Student: One aspartate on a target helix stands out, with a nanobody loop hydrogen bonding to it through both backbone and side chains. The target is a thymidylate kinase-like domain-containing protein from the Patescibacteria group.

Target sequence: MVKLSNKVIVLEGLPASGKTILADYLRDNYGFLKINESLGKLGFNNTTNQKIIFQETLKKYDRAKKCKEFAIIDRGYPSMLAWDYCAEELGYAKDLNEKTIWVRQALNQNKLFEPYLYIYLLIKPQQSLKRRPRKETKIDVWSGKIGMQYCFSYYEDFFQNFSDKNFLSVKSDIPVKKIAKIIMNKIGIDFN

Starting nanobody: QVQLQESGGGLVQPGGSLRLSCAASGDTSSINIVGWYRQAPGHQRELVAVKPSRLNIIYTESVKGRFTISRDNARKMVYLQMNSLKPEDTAVYYCNAGKAKTFLVPDEDYFYWGQGTQVTVSS

The two are predicted to dock like this:
């Protein structure tokens, strides 16, 4: 039914959790294909980009699916849903149901898939905002404490659906080299 | 291993409300996705609502805003509150519970159904 990739890793987490640093480290030291964050902060803007965000997400997964070596997706479909959850809880949008249906349909059509491994870089909302201060606006629901708390709750809820075989939660203050070792040890076990 | 028993169906006039209940028994510890499906005569079974997690719920478009799925883990119950009922909601309603294979998709091998409860909305 839903196709799983054997060689795709998806990084998830609040802003300033270290996803880009980890992705760069894996690319530079282990030859992973890094599939760049195409959404940016403005890509999560509630006013302009819903269908574009979904189409860009599909492109990222298609590129990862076609990679012969390990690929890293910096923010997959859970980031879309986390944003929409935040926006809906803050009263700025009501499109979470629609986007969740799009994701389910894409999973059924193998246009989206669960990766070999999710890496959840765990950072608390307060620390995320401290590391990357920004002016609170309603067009960036992750810019304020309350919205960031909704996003955190969404990620915690999302990852309850996965086991240690498909999911690794690591604190964002752990050195990237150590996180990479954990990932590479797991790959070595699973692919041997 | 898991048994599901629906209740609360019946005959109701258009615009009315019903609350369906689904009692789960057996080894429910691995159940993390619950849902309601329905089948009208001459049609395939269709999704009504599915709840893959505490914060994620999907409704088919025709019932969004009118139906609410909920779950009480302590009592091992799943509910479907149906408001503003229409004749096209007439169907046998089935509770479903299972282990998720992916976030939004149940594992076919760990996939339990109730026996169904009839809902009739007559005009």
């Amino acid at each position: 039914m839903v196709k799983l990739s054997n060689k795709v890793i998806v990084l998830e987490g609040l802003p300033a959790s270290g996803k880009t640093i980890l992705a760069d480290y894996l690319r530079d030291n282990y030859g992973f294909l890094k599939i760049n964050e195409s959404l940016g902060k403005l890509g999560f803007n509630n006013t302009t980009n819903q269908k574009i965000i979904f189409q860009e997400t599909l492109k990222k997964y298609d590129r990862a699916k076609k990679c012969k070596e390990f690929a890293i997706i910096d923010r997959g479909y859970p980031s879309m849903l986390a944003w929409d959850y935040c926006a809906e809880e803050l009263g700025y949008a009501k499109d979470l149901n629609e986007k969740t249906i799009w994701v389910r349909q894409a999973l059924n059509q193998n246009k989206l898939f669960e990766p070999y491994l999710y890496i959840y870089l765990l950072i608390k909302p307060q620390q995320s905002l401290k590391r990357r201060p920004r002016k609170e606006t309603k067009i960036d629901v992750w810019s304020g404490k309350i919205g960031m708390q909704y996003c955190f709750s969404y990620y915690e809820d999302f990852f309850q659906n996965f086991s240690d075989k498909n999911f690794l939660s690591v604190k964002s203050d752990i050195p990237v080299k150590k996180i990479a070792k954990i990932i590479m040890n797991k790959i070595g076990i699973d692919f041997n | 291993q898991v048994q599901l028993q629906e209740s609360g169906g019946g005959l109701v006039q258009p615009g009315g409300s019903l609350r369906l209940s689904c009692a789960a028994s057996g080894d429910t510890s691995s159940i993390n996705i619950v849902g309601w499906y329905r089948q009208a005569p001459g049609h395939q079974r269709e999704l009504v609502a599915v709840k893959p997690s505490r914060l994620n719920i999907i409704y088919t478009e025709s019932v969004k805003g009118r139906f609410t799925i909920s779950r009480d883990n302590a009592r091992k119950m799943v509910y479907l509150q149906m408001n503003s009922l229409k004749p096209e909601d007439t169907a046998v309603y089935y509770c479903n519970a299972g282990k998720a294979k992916t976030f939004l998709v149940p594992d076919e091998d760990y996939f339990y159904w109730g026996q169904g409860t009839q809902v009739t909305v007559s005009s």

How do they meet?

Tutor: That aspartate is D157, numbering sequentially along each chain rather than by an antibody scheme. The binder's CDR2 lies against it and reaches target Y85, Y154, T100 and I101, while CDR3 meets target R104, E114, F158 and F162. All structures and binding outcomes here are computed, not measured.

Student: What does the first trial, N32L in CDR1 with F103I in CDR3, do?

Tutor: Predicted affinity decreases sharply. Binder F103 originally rests against target F158, N161 and F162, while binder N32 only grazes N161. The variant has no reliable pose, so neither edit can be singled out.

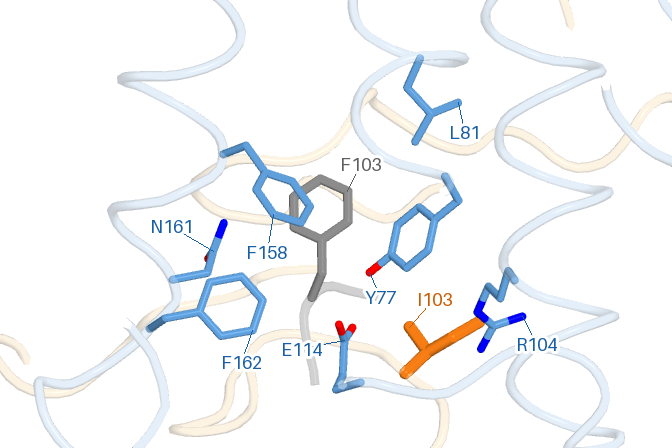
F103I laid onto the earlier pose near target F158 and F162, with the old side chain gray, the new one orange and target residues blue. Throughout, dashed lines are the polar contacts of just the one model drawn; the text follows the consensus of the predictions, so the two can differ.

Student: And F103Y with L104Q?

Tutor: The pair is far less likely to bind, by the model, and finds no dependable placement. Binder L104 starts against target T100, V103, R104 and L107. Both edits add polar groups to largely nonpolar contacts, which may be costly.

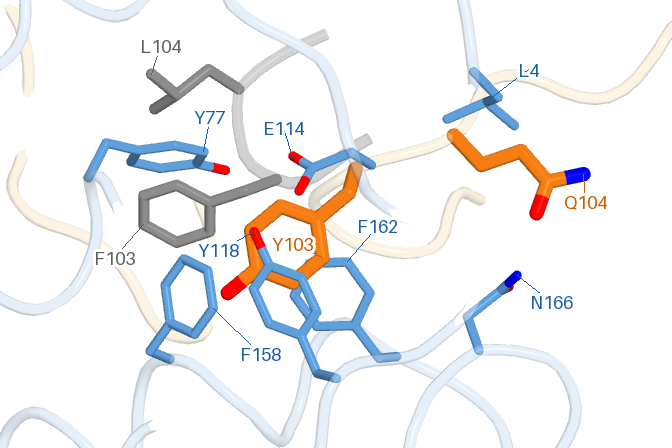
F103Y and L104Q laid onto the earlier pose, with target Y77, E114, F158 and F162.

Student: What about Y59W in CDR2 with F103W?

Tutor: They are expected to hurt badly. Binder Y59 bonds to target N97 through its backbone, which tryptophan could also do. The larger rings might be hard to accommodate, but the pose is too uncertain to tell.

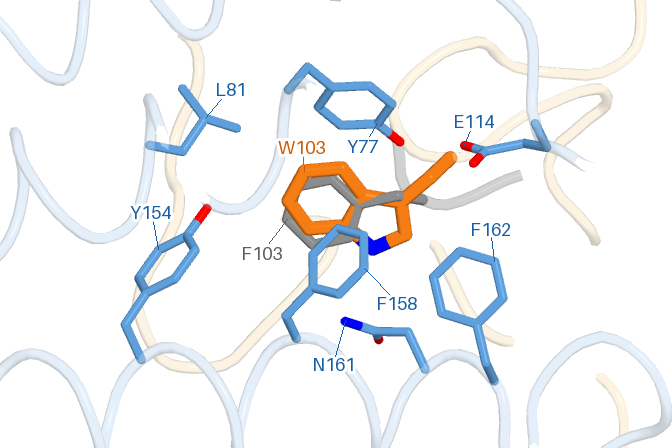
F103W among target Y77, L81, F158 and F162.

Student: Suppose the edits are L55Y, N56Y, T102K and F103L?

Tutor: The modelled interaction gets much weaker. In CDR2, L55 starts against target Y85, S153 and D157, and N56 hydrogen bonds to target Y154 and D157. Binder T102 touches target E114. Tyrosines could crowd the CDR2 patch, though no trustworthy pose shows it.

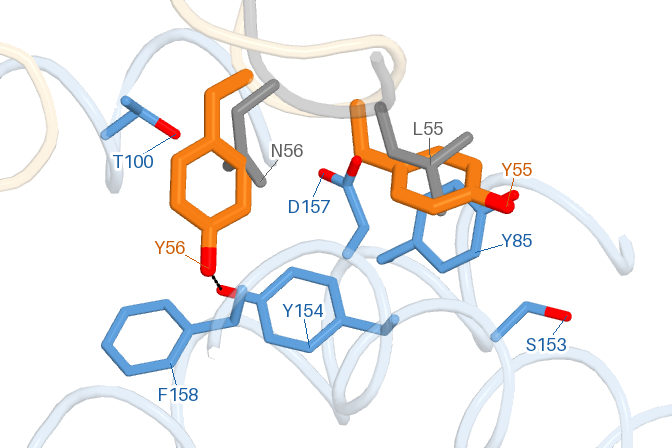
L55Y and N56Y beside target Y85, Y154 and D157.

Student: How do I58V and F103S fare?

Tutor: They are predicted to weaken binding greatly, again without a settled pose. Binder I58, in CDR2, starts on target T100, I101 and R104. Both replacements are smaller, so lost nonpolar surface is a plausible cause.

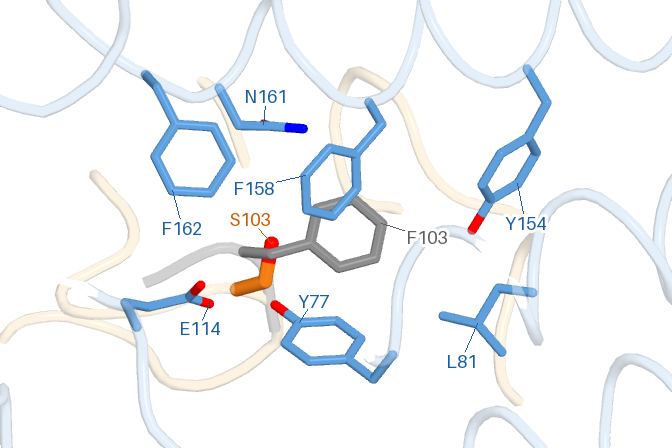
F103S laid onto the earlier pose near target F158, N161 and F162.

Student: Then I58E, Y59W, L104V and E108D?

Tutor: Predicted affinity decreases steeply, and the starting nanobody remains the working design. The edits put a charge where binder I58 meets target I101 and shorten binder L104, while binder E108 has no regular contact to lose. The model cannot place this variant, so the cause stays open.

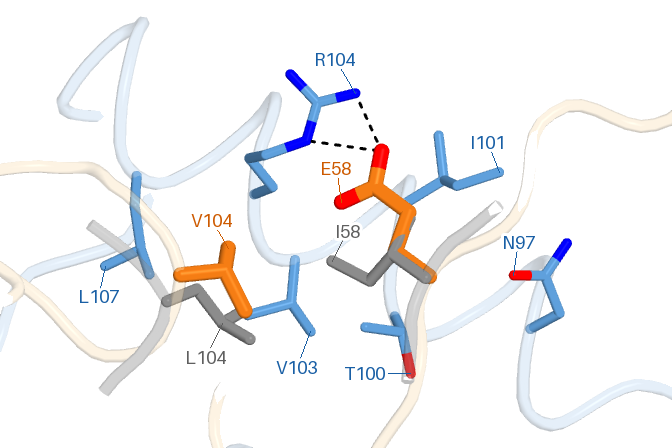
I58E and L104V near target T100, I101, R104 and L107.

Student: What happens with N56L and T102S?

Tutor: The modelled interaction gets stronger, and both edits enter the working design. Binder 56 gives up its hydrogen bonds to target Y154 and D157, and the leucine only brushes those residues, Y85 and L96. Binder S102 touches target E114 as threonine does. The contacts don't explain the gain well, although exposed hydrogen bonds often add little because water can supply them too.

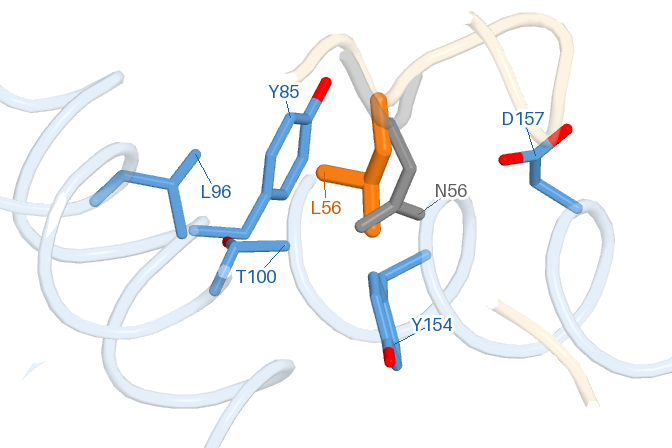
N56L near target Y85, L96, Y154 and D157.

Student: From there, Y59V and S102A?

Tutor: These are expected to hurt. Binder V59 keeps the backbone bond to target N97, and binder A102 still touches target E114. Elsewhere, binder N32 gains target N161, but binder I58, framework K64 and F103 lose target R104, N97 and N161 respectively. That suggests a shift in how the nanobody sits.

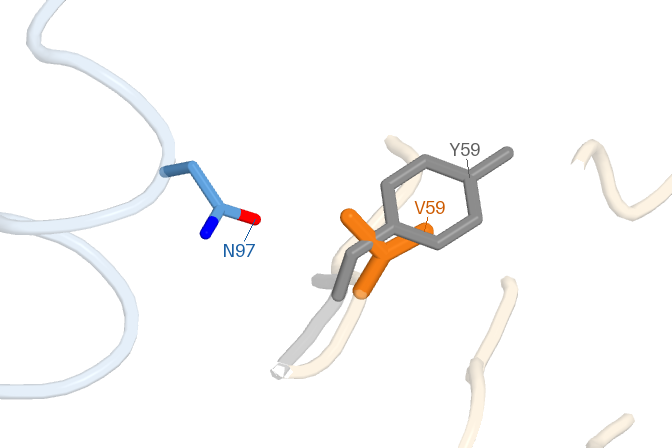
Y59V beside target N97.

Student: What about L56K with V105L in CDR3?

Tutor: The variant is much less likely to bind, by the model. Binder K56 lies on target Y85 and forms salt bridges with E88 and E89. Binder L105 adds target R104 to the valine's contacts with L107 and N108, while binder I58 loses R104. The new contacts look attractive, but the cost of stripping water from charges may outweigh them.

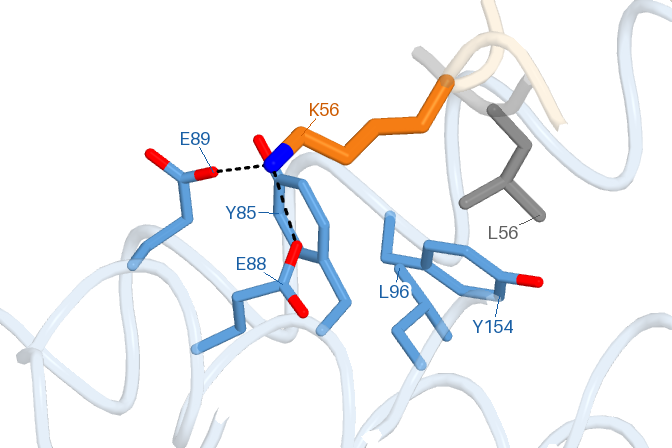
L56K with target Y85, E88 and E89.

Student: And P52M in CDR2 with F103I?

Tutor: Predicted affinity increases, so the working design takes both. Binder M52 only skims target T100, R104 and N161, where proline skims N161. Binder I103 sits against target F158 and F162, without the earlier N161 contact or backbone bond to E114. Binder L55 gains target Y154 and L56 gains F158, though L104 loses T100. Closer nonpolar contact with the aromatic rings may be the benefit. F103I also appears in the first trial, so its partner edits and background evidently matter.

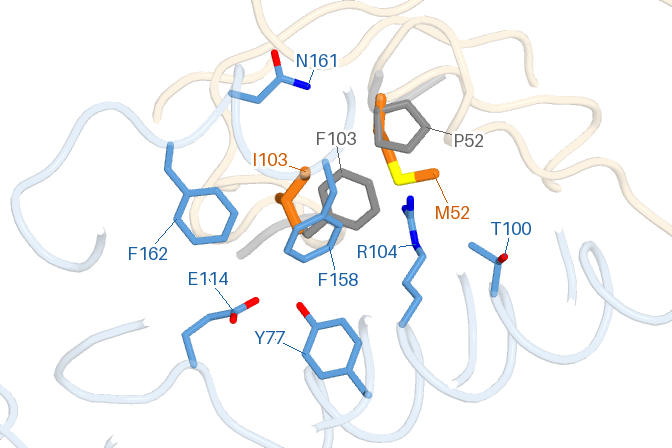
F103I and P52M near target R104, F158, N161 and F162.

Student: How about L56N, Y59L, I103L and P106K?

Tutor: The modelled interaction gets weaker. Binder N56 recovers its hydrogen bonds to target Y154 and D157 but leaves F158. Binder L103 moves from target F158 and F162 toward Y77, T100 and V103, while binder L59 keeps the backbone bond to target N97. In CDR3, K106 reaches target N108 and N110. Added hydrogen bonds seem not to repay the lost aromatic contacts.

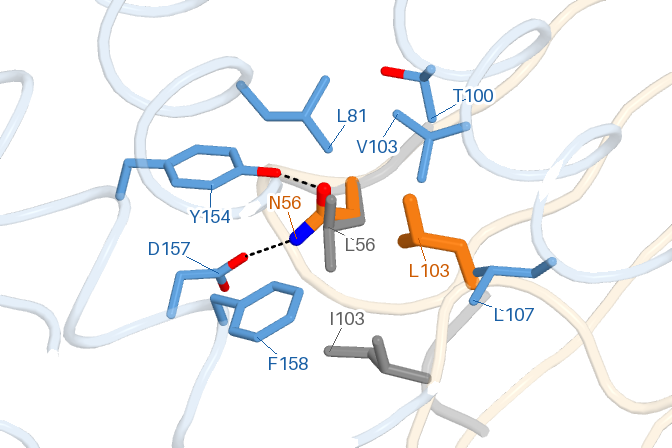
I103L and L56N with target T100, V103, Y154, D157 and F158.

Student: What comes of S30N, L56I, P106L and D107E?

Tutor: Together they are predicted to strengthen binding, and all pass into the working design. Binder I56 keeps target Y154 and F158, while binder N30 in CDR1 and L106 and E107 in CDR3 make no lasting contact. Binder M52 now rests on target N161, S53 hydrogen bonds to it, and S102 reaches target L107, although binder L104 loses target V103 and L107. The loops may be seated better, but no edit earns the credit alone.

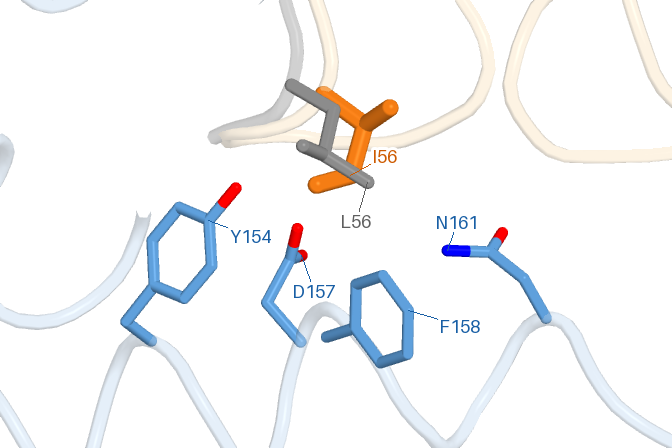
L56I beside target Y154, D157, F158 and N161.

Student: And M52L, S53W, I58V and S102R?

Tutor: Predicted affinity decreases greatly. Binder L52 leaves target N161. Binder W53 lies over target D157, F158 and N161 but lacks serine's hydrogen bonds to D157 and N161. Binder V58 keeps target T100 and I101, and R102 reaches target F162 and N166. The added bulk may displace the loops, since binder L55 loses target Y154 and I103 loses F162.

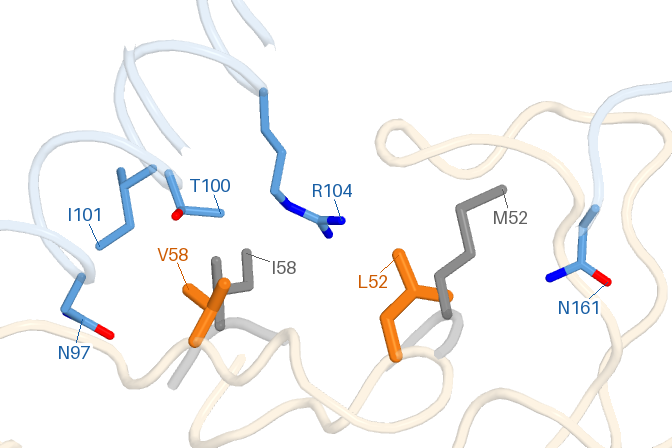
I58V and M52L near target T100, I101, R104 and N161.

Student: What do T28I and I103L do?

Tutor: Predicted affinity is essentially unchanged, and the working design stays. Binder 28, in CDR1, makes no persistent contact either way. Binder L103 trades target F162 for Y77 and V103, retaining F158 and the backbone bond to E114 that the working design again shows. Either branched aliphatic side chain appears acceptable here.

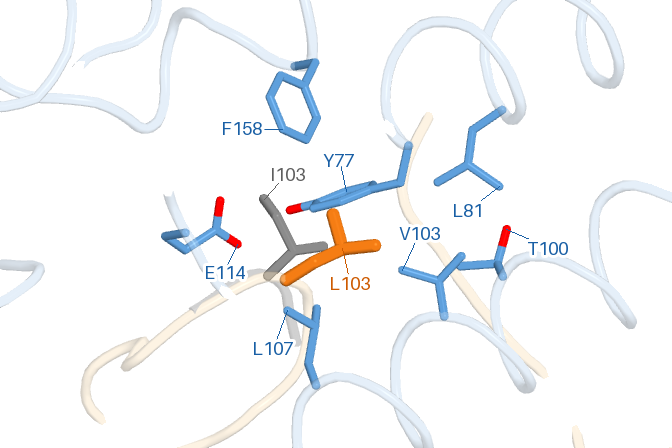
I103L among target Y77, V103, E114 and F158.

Student: What about I56V with V105P?

Tutor: They are expected to hurt considerably. Binder V56 still touches target Y154 and F158, but binder P105 leaves target N108 and only grazes R104. Binder S53 loses its bond to target N161, and S102 loses target L107. Proline restricts the backbone and may reshape CDR3, though the shorter valine could contribute too.

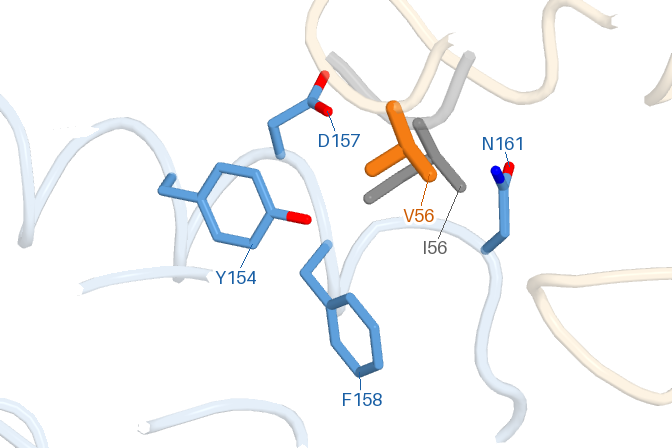
I56V beside target Y154 and F158.

Student: And I56S with I57V?

Tutor: This pair is less likely to bind, by the model. Binder S56 hydrogen bonds to target Y154 but no longer covers that ring or F158, and binder M52 and S53 lose their hold on target N161. Binder 57 is peripheral before and after, so the loss at 56 is the likelier cause.

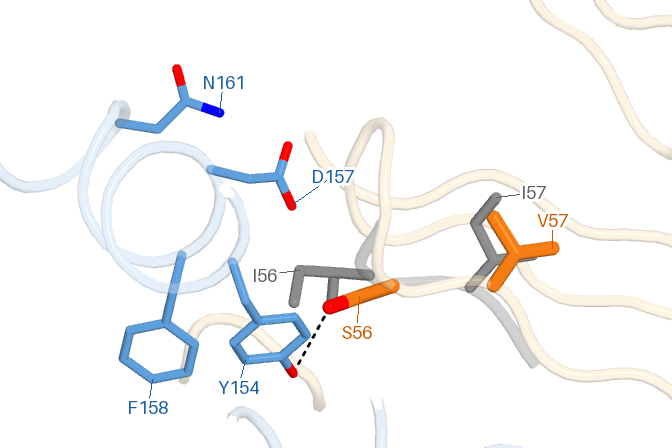
I56S and I57V near target Y154, D157, F158 and N161.

Student: How do R54L, I57T, I58F and I103F fare?

Tutor: The modelled interaction gets far weaker. Binder L54 lacks arginine's backbone bond to target D157, T57 stays marginal, and F58 swaps target I101 for R104. Binder F103 spreads across target Y77, L81, T100, V103, R104, L107 and F158, but loses F162 and the bond to E114. Its broad contact may come at CDR2's expense, as binder S53 loses target N161 and L55 loses Y154.

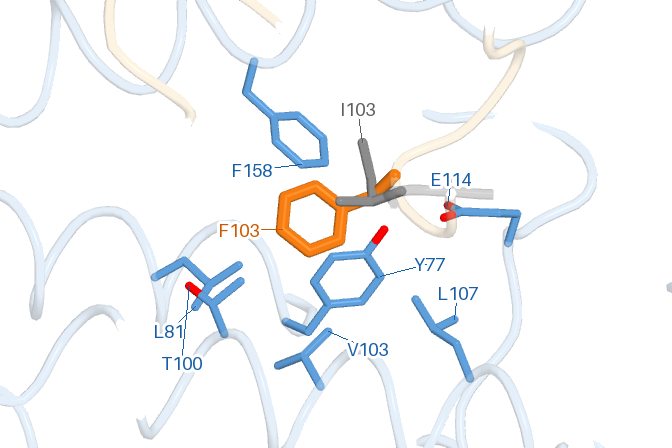
I103F among target Y77, L81, V103, L107 and F158.

Student: What about M52P, I56N, S102T and I103F?

Tutor: Restoring these starting residues is predicted to weaken binding sharply. Binder P52 bonds to target N161 through its backbone, N56 hydrogen bonds to target Y154 but leaves F158, and T102 loses target L107. Binder F103 extends toward target Y77, L81 and T100, and the backbone bonds from binder 103 to target E114 and binder 104 to target R104 disappear. The reverted positions apparently matter as a group.

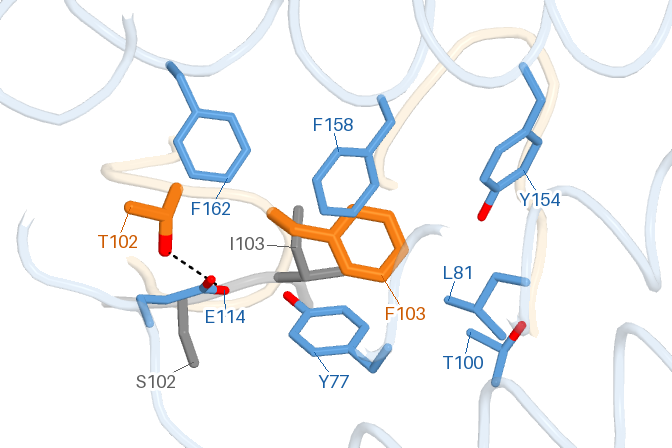
I103F and S102T with target Y77, L81, E114, F158 and F162.

Student: Which design comes out best overall?

Tutor: The working design carrying S30N, P52M, N56I, T102S, F103I, P106L and D107E. Its modelled interface is confident, and its predicted affinity is far higher than the start's.

Final sequence: QVQLQESGGGLVQPGGSLRLSCAASGDTSNINIVGWYRQAPGHQRELVAVKMSRLIIIYTESVKGRFTISRDNARKMVYLQMNSLKPEDTAVYYCNAGKAKSILVLEEDYFYWGQGTQVTVSS

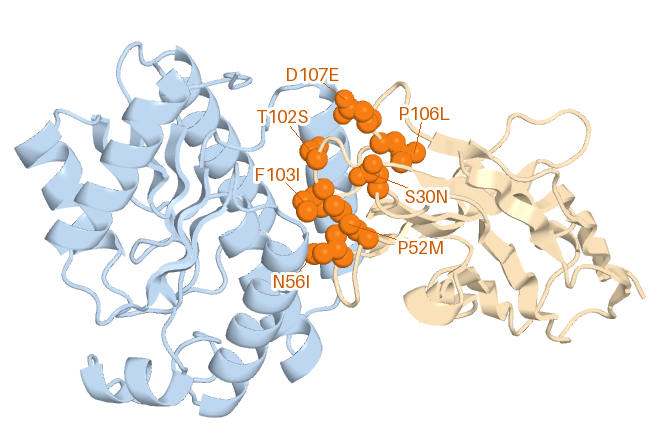
The whole final complex, with the target pale blue, the binder pale orange and side chains that differ from the start as orange spheres.

Student: So what does this target want from a binder?

Tutor: The predictions favor aliphatic side chains against its aromatic patch: binder L55 on target Y85 and Y154, isoleucine or leucine at binder 56 on Y154 and F158, and isoleucine or leucine at binder 103 on F158. They favor serine at binder 53, bonding to target D157 and N161, beside M52 and the backbone bonds from binder 54 and 55 to D157. Binder I58 covers target T100 and I101, Y59 and K64 meet target N97, and S102, L104 and V105 hold CDR3 along target E114, R104 and N108.

They disfavor polar or charged residues at binder 56 and 103, bulk at 53 and 58, and proline at 105, although these edits all come with others, so individual blame is an inference. Extra salt bridges or hydrogen bonds are not expected to help when they cost the nonpolar fit.